Biochemist: The target is a 3-ketoacyl-ACP reductase from Alphaproteobacteria.

Target sequence: MDLQLTGKKALVTGSTRGIGLAIAERLALEGADVAICARSGDAVEDAVKALESKGGKAWGRSVDVKDPAALRSWVESAAAALGGVDILVANASALSFGLSIEAFQSAFDVDLIHTVTAVEAVIPHL

Starting minibinder sequence: MITALSRKKKGKKVDPKEVINALIKNAKKLGFSKDAFSPEPISSDKKKPPDPFMFSINPEILMKEDGKSEEEVVDNFFKLLEVLLKLLN

Structure prediction before any mutation:
Amino acid sequence: MDLQLTGKKALVTGSTRGIGLAIAERLALEGADVAICARSGDAVEDAVKALESKGGKAWGRSVDVKDPAALRSWVESAAAALGGVDILVANASALSFGLSIEAFQSAFDVDLIHTVTAVEAVIPHL
Amino acid sequence: MITALSRKKKGKKVDPKEVINALIKNAKKLGFSKDAFSPEPISSDKKKPPDPFMFSINPEILMKEDGKSEEEVVDNFFKLLEVLLKLLN
């Protein structure tokens, strides 16, 4: 696969492990500058180092991705750090599912709010 | 859920129906069940045409119901992203 993303700016949320990290790493391998976030500052630092080894600029900040105001602020900071946005990958997670319907609905609402928040925040910077 | 979003290249004419149909066709080729994939914006405002363009996948459904490994989910995500970016550029 050759997406030829040199000079493109990608934001990936929830991106310090698992599928989110794999996506961020592959965007970097394709030449994109990549901004990442996750709750753990140590995980963000480790992921930034890994992404920097792939070729493009990497930037990351610790963010409570379940907090809409913090997520919106991160999108604005990431766009400024990279100089704009070409691609957003919003990686919402339902990993907090409990054993009740209320816990399940809460996890689903958080995932939807995360995605909508990130999408709405990024539009001015595309 | 994972949502990918990009904007069409400035000045390019893009038919939203063509984008949606291409994403649906490719998701079917990749073996996605209908609940594992969505080509439409999550929160579209009917007053505004869709710009940017986006799709969503559900890794839990892909892995648990469609039998995909985590690596296959990432590969499939990038095949769909490639379709999207080629139509927007």

Structural biologist: All the structures and binding outcomes we discuss come from computational prediction, not from measurement.

Biochemist: The first candidate carries L5M, in the binder's first strand. How does it fare?

Structural biologist: Predicted binding is about the same, so the starting design remains the current lead. The binder's Leu5 makes a backbone hydrogen bond with target Leu88 and rests against Val119 and Leu126. Methionine keeps that bond and Val119, trading Leu126 for contact with Leu88 and Val122. Either nonpolar side chain seems to suit this patch.

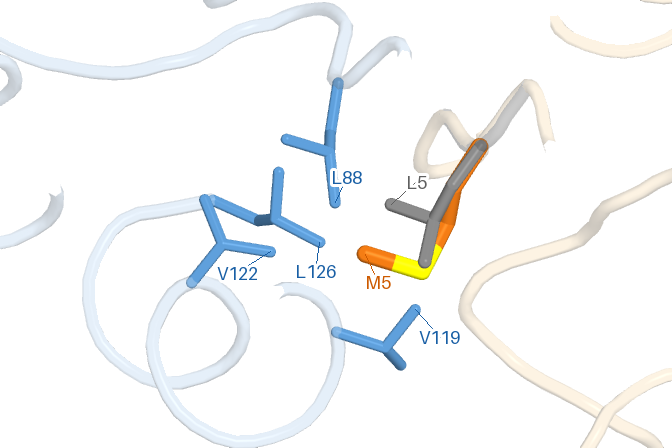
L5M beside target Leu88, Val119, Val122 and Leu126, with the old side chain gray, the new one orange and target residues blue. Throughout, dashed lines are the polar contacts of just the one model drawn; the text follows the consensus of the predictions, so the two can differ.

Biochemist: What about E82W, in the binder's third helix?

Structural biologist: It is predicted to leave binding essentially unchanged and is not kept. Tryptophan lies against target Met1 and Leu3, just as glutamate does, while binder Phe78 loses touch with that methionine. The large ring finds no new partner.

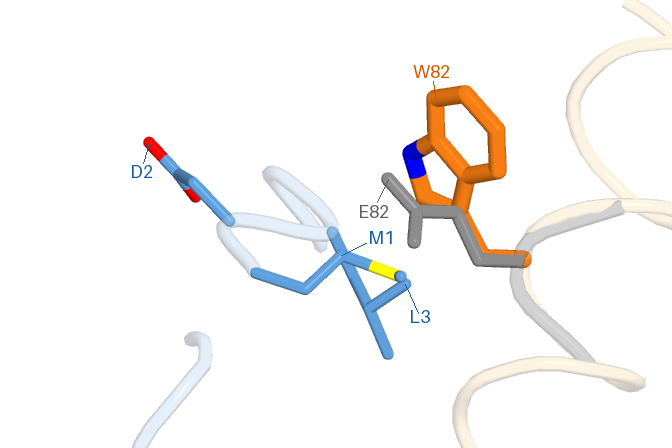
E82W with target Met1, Asp2 and Leu3.

Biochemist: And P41A, in the second strand?

Structural biologist: That replacement is predicted to boost binding, and the candidate becomes the current lead. Neither proline nor alanine touches the target consistently, so contacts don't explain the gain. Alanine restores a backbone NH and may sit more comfortably in a strand, but that is conjecture.

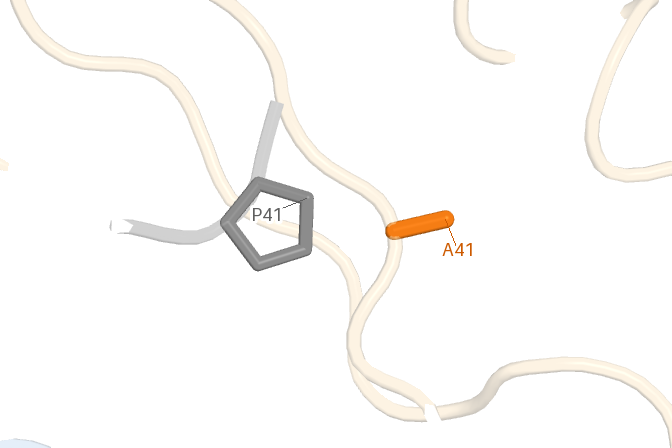
P41A, with the old binder laid onto the new pose and no target residue close enough to draw.

Biochemist: With Ala41 in place, what does R7K do?

Structural biologist: It makes no real difference to predicted binding, so arginine stays. Binder Arg7, in the loop after the first strand, leans on target Leu126 and hydrogen-bonds to its backbone. Lysine keeps the contact and the positive charge but drops the bond, which suggests that bond is dispensable.

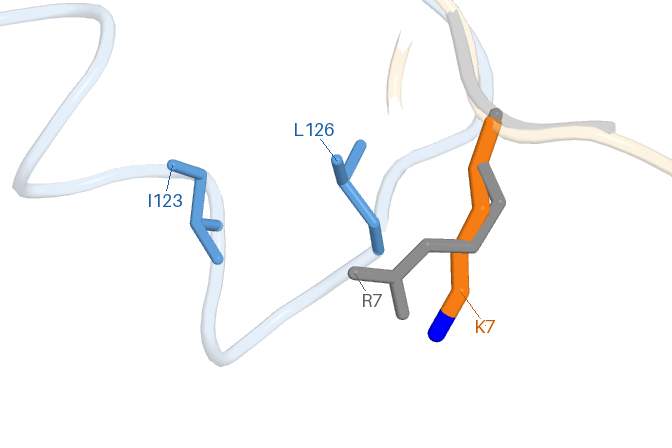
R7K near target Ile123 and Leu126.

Biochemist: Next is S69T, in a binder loop.

Structural biologist: Modelled binding holds level, and the current lead stands. Neither serine nor threonine has a lasting contact with the target, so the extra methyl group has nothing there to engage.

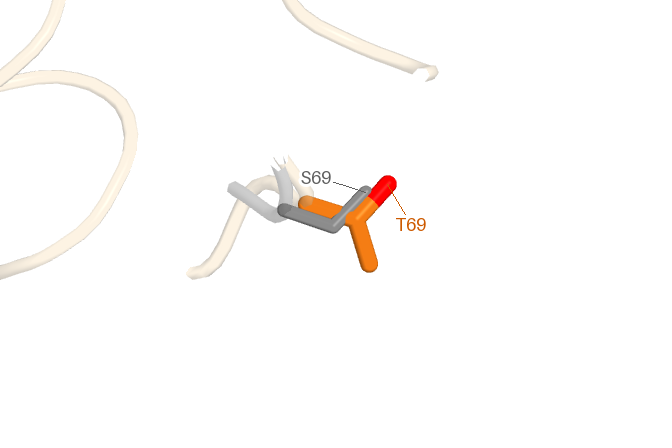
S69T, with no target residue near enough to show.

Biochemist: How about V73I, in the third helix?

Structural biologist: The prediction is about even, and valine is retained. Both side chains only graze target Ile19. Lengthening this one by a carbon apparently isn't enough to make a snug fit.

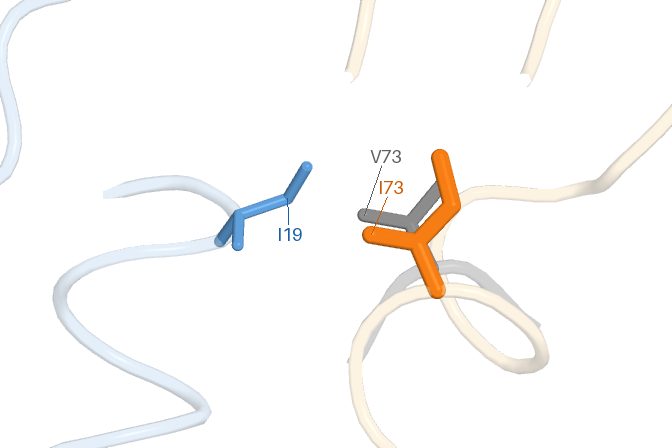
V73I next to target Ile19.

Biochemist: Further along that helix, what comes of K79V?

Structural biologist: No appreciable change in binding is expected, so it isn't adopted. Lysine and valine both touch target Met1, suggesting that this contact needs neither a long side chain nor a charge.

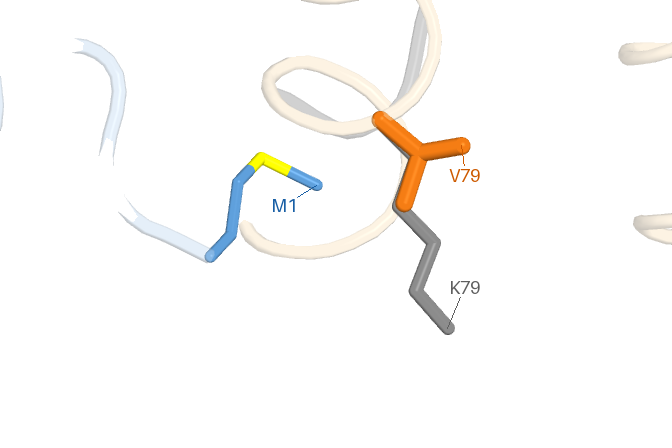
K79V alongside target Met1.

Biochemist: And its neighbor, with F78V?

Structural biologist: F78V is predicted to diminish binding, and phenylalanine stays. The binder's Phe78 ring reaches target Met1, Leu3, Ile23, Arg26 and Leu27, whereas valine reaches only Arg26 and Leu27. Binder Lys79 and Glu82 also lose their hold on the target's N-terminal residues. New contacts appear, including binder Val74 with target Ile23, but don't compensate. Valine is probably too short for this largely nonpolar site, and its beta-branched shape is less suited to a helix.

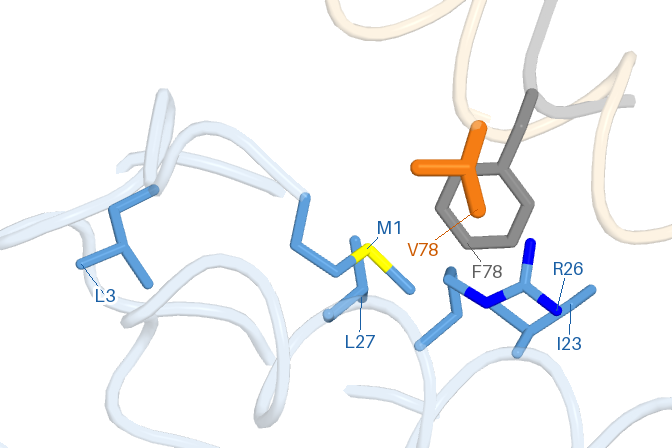
F78V among target Met1, Leu3, Ile23, Arg26 and Leu27.

Biochemist: What happens with M1F, at the start of the binder's first strand?

Structural biologist: It is predicted to diminish binding and is set aside. The backbone hydrogen bond with target Ala92 survives, but the methionine's contact with target Thr115 is gone. A flexible chain can presumably settle against that helix where a rigid ring cannot.

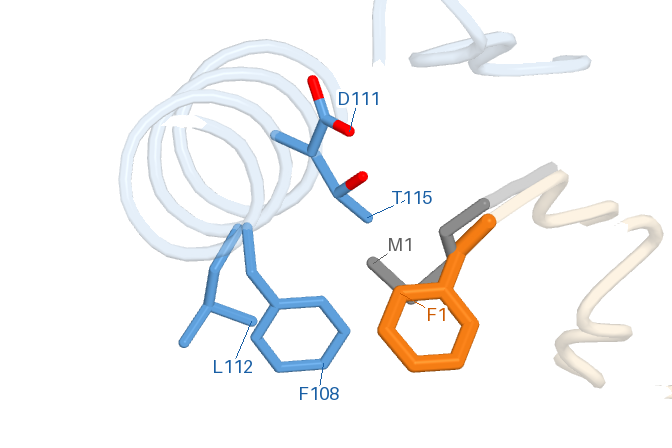
M1F with target Phe108, Asp111, Leu112 and Thr115.

Biochemist: Back at position 7, what does R7D give?

Structural biologist: This one is predicted to diminish binding sharply, so Arg7 remains. Aspartate still touches target Leu126 but makes no hydrogen bond to its backbone, and binder Pro52 loses contact with that leucine. Lysine lacks the bond too and is tolerated, so charge is the likelier cause. Leu126 ends the target chain as modelled, and its exposed oxygens could repel an acidic side chain.

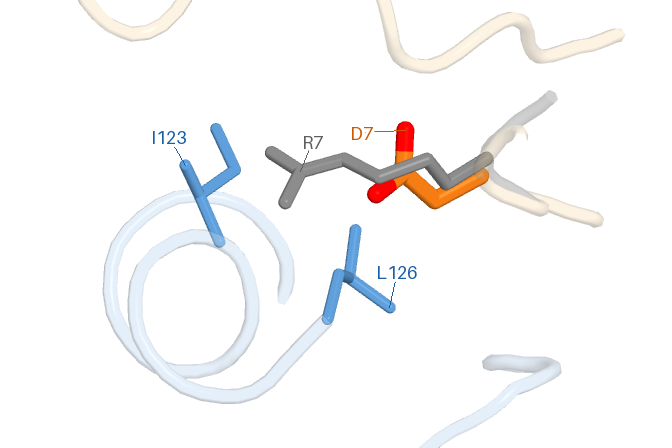
R7D near target Ile123 and Leu126.

Biochemist: How does F78L compare with the current lead?

Structural biologist: The two are roughly equal in predicted binding, and Phe78 is kept. Leucine touches target Met1 and Arg26 but gives up Leu3, Ile23 and Leu27. Lost contacts alone therefore can't account for the valine result. Leucine's longer reach and better fit to a helix may be what separates them.

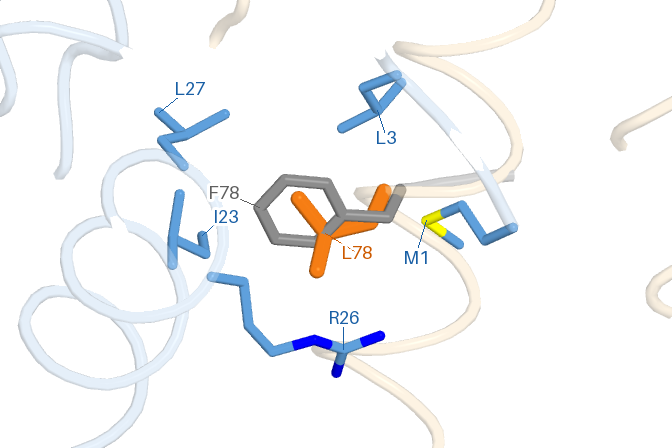
F78L among target Met1, Leu3, Ile23, Arg26 and Leu27.

Biochemist: And F78W?

Structural biologist: Predicted binding again hardly moves, and the current lead is unchanged. Tryptophan keeps target Leu3, Arg26 and Leu27, and adds Glu30 while losing Met1 and Ile23. Nearby, binder Leu85 gains target Leu3, and binder Lys79 parts from target Met1. The site seems to accept several large hydrophobic shapes.

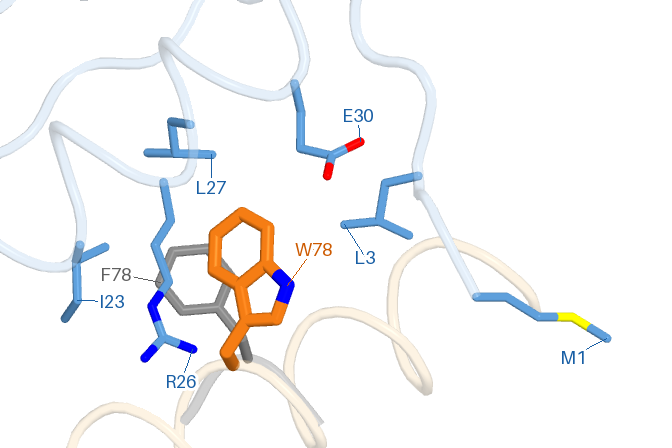
F78W with target Met1, Leu3, Ile23, Arg26, Leu27 and Glu30.

Biochemist: Returning to the first strand, what about L5V?

Structural biologist: It comes out about level in predicted binding and is not carried forward. Valine keeps the backbone hydrogen bond with target Leu88 and nestles against that residue, though it no longer reaches Val119 or Leu126. Taken with methionine, this suggests that size matters little here while the strands stay paired.

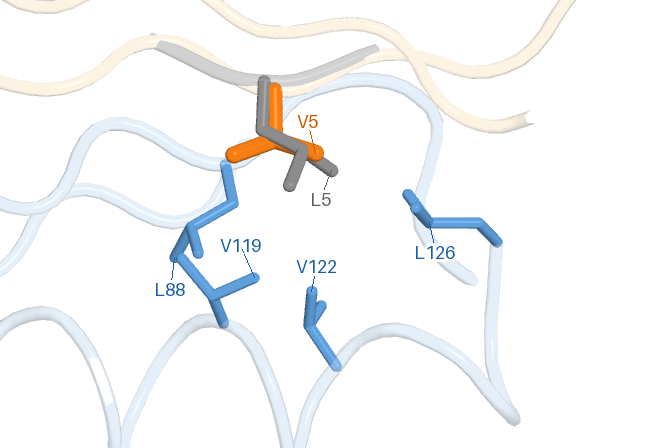
L5V beside target Leu88, Val119, Val122 and Leu126.

Biochemist: What is the outcome for T3F, in the same strand?

Structural biologist: It is predicted to diminish binding greatly, so threonine stays. Binder Thr3 forms a backbone hydrogen bond with target Ala90 and sits against Thr115. Phenylalanine loses both and merely brushes target Leu88 and Val89. Binder Ser6 also loses its bond to the backbone of target Asp86, and new contacts from the third helix to target Gly18 and Ile19 don't make up for it. I infer that the ring is too bulky and pries the strands apart.

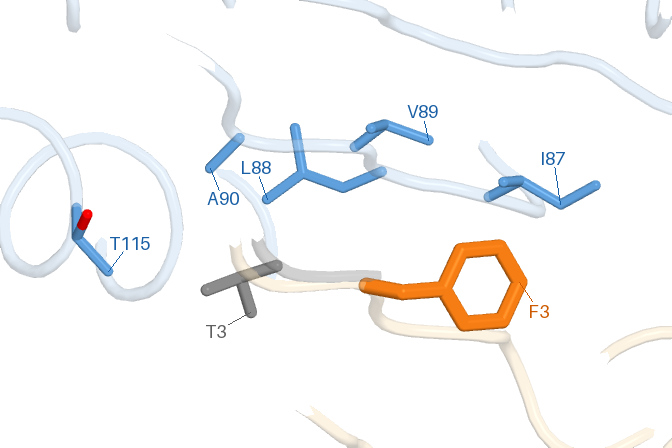
T3F with target Ile87, Leu88, Val89, Ala90 and Thr115.

Biochemist: And L5R?

Structural biologist: The replacement is predicted to diminish binding severely and is discarded. The binder's strand slips by two residues: Met1 pairs with target Ala90 instead of Ala92, Thr3 with target Leu88, and Arg5 with target Asp86. The arginine also hydrogen-bonds to the backbone of target Leu126. Binder Ile2 leaves target Ile19 and Ile23, and binder Arg7 ends up near the like-charged target Lys8. Probably a patch that accepts leucine, methionine or valine cannot bury a charge.

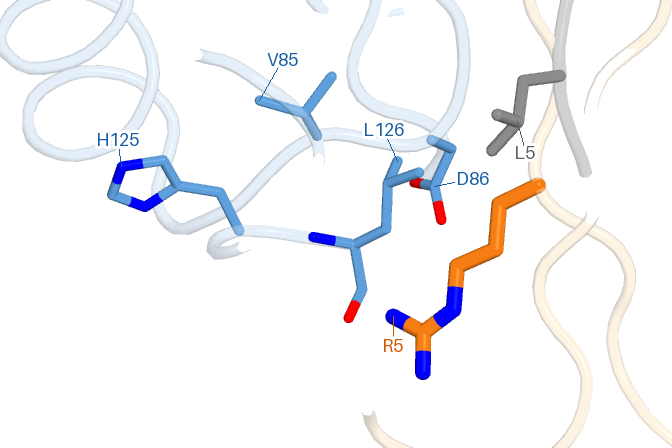
L5R with target Val85, Asp86, His125 and Leu126, the old binder laid onto the new pose.

Biochemist: What does I2Q do?

Structural biologist: It is predicted to diminish binding steeply, and Ile2 is retained. That isoleucine tucks against target Ile19, Ile23 and Asn91. With glutamine the strand moves out of register, and Gln2 takes over binder Thr3's role, bonding to the backbone of target Ala90 and touching Thr115. Binder Met1 abandons target Ala92 and Thr115 for Ile23, Val89 and Asn91. It looks as though this greasy site rejects the polar amide and takes methionine instead.

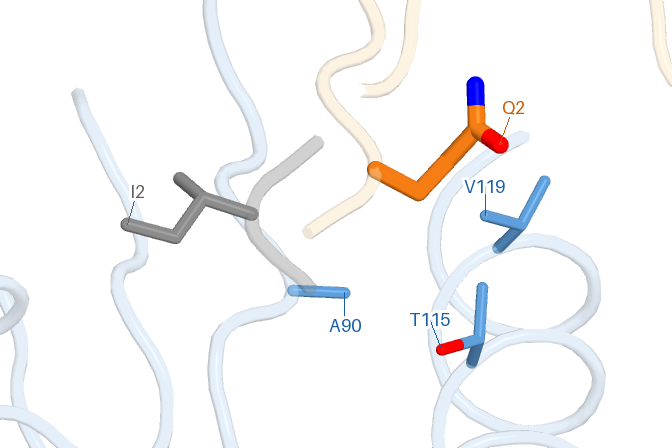
I2Q with target Ala90, Thr115 and Val119, the old binder laid onto the new pose.

Biochemist: How does S44I, in a binder loop, turn out?

Structural biologist: S44I is predicted to boost binding, making this candidate the current lead. Serine has no persistent contact with the target, whereas isoleucine rests against target Ile123. Covering that nonpolar helix residue with another nonpolar side chain plausibly accounts for the gain.

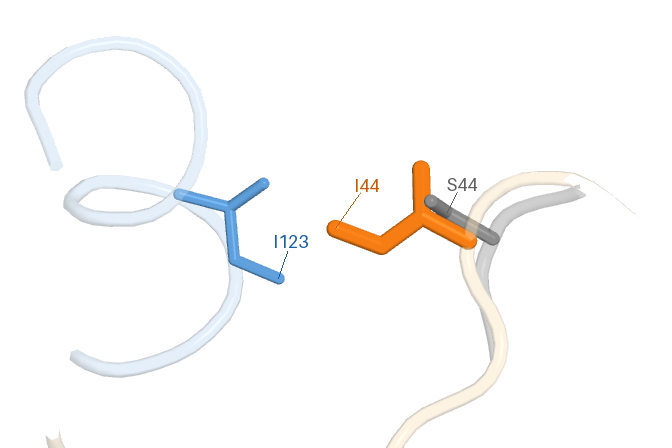
S44I beside target Ile123.

Biochemist: On that background, what about L85I, in the third helix?

Structural biologist: It is predicted to diminish binding, so leucine stays. Binder Leu85 fits against target Ile87, while isoleucine only skims that residue and target Leu5. The hydrogen bond from binder Ser6 to the backbone of target Asp86 also disappears. The two side chains are isomers, so shape seems responsible, with leucine branching further from the backbone.

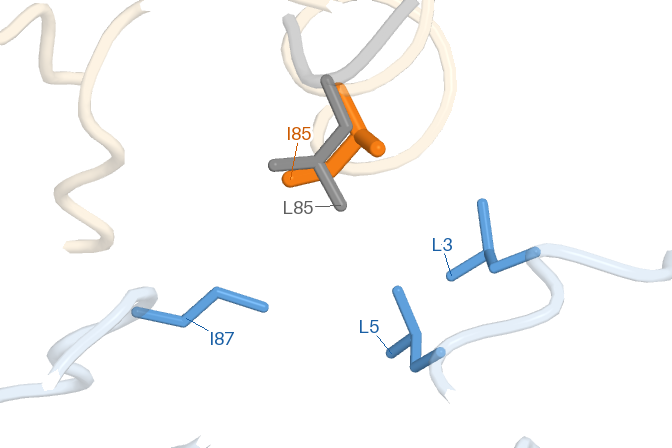
L85I with target Leu3, Leu5 and Ile87.

Biochemist: Which design is best overall?

Structural biologist: The one carrying P41A/S44I. It is predicted to bind better than the starting design, and its interface is modelled with confidence.

Final sequence: MITALSRKKKGKKVDPKEVINALIKNAKKLGFSKDAFSPEAISIDKKKPPDPFMFSINPEILMKEDGKSEEEVVDNFFKLLEVLLKLLN

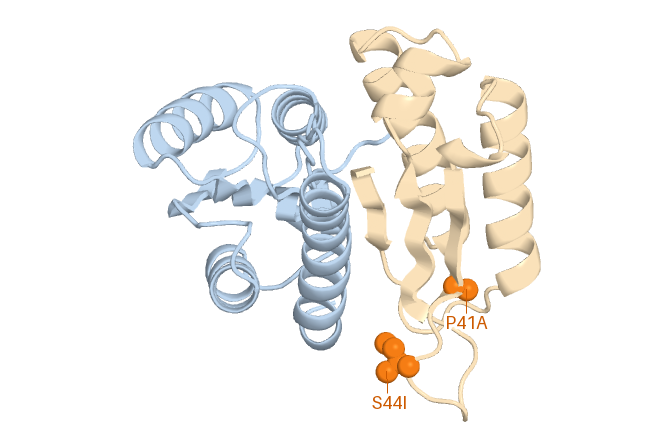
The final complex, with the target pale blue, the binder pale orange and side chains that differ from the start as orange spheres.

Biochemist: So what does this target want from a binder?

Structural biologist: The predictions favor a strand held in register, with binder Met1, Thr3 and Leu5 pairing with the backbone of target Ala92, Ala90 and Leu88. They favor flexible methionine at position 1, small threonine at 3, and nonpolar side chains at 2 and 5. Position 7 does well with a positive charge near target Leu126.

They also favor a helix covering the target's nonpolar face, with binder Val74 on Ile19 and Ala22, Phe77 on Ile23 and Val89, and a salt bridge from Asp75 to target Arg26, though those binder residues are not varied here. Position 78 suits phenylalanine, leucine or tryptophan, and 85 prefers leucine. Isoleucine at 44 adds contact with target Ile123, and alanine at 41 helps for reasons the contacts don't reveal.

The replacements to avoid, by these predictions, are phenylalanine at 1 or 3, glutamine at 2, arginine at 5, aspartate at 7, valine at 78 and isoleucine at 85. The largest predicted losses all come in or just after the paired strand.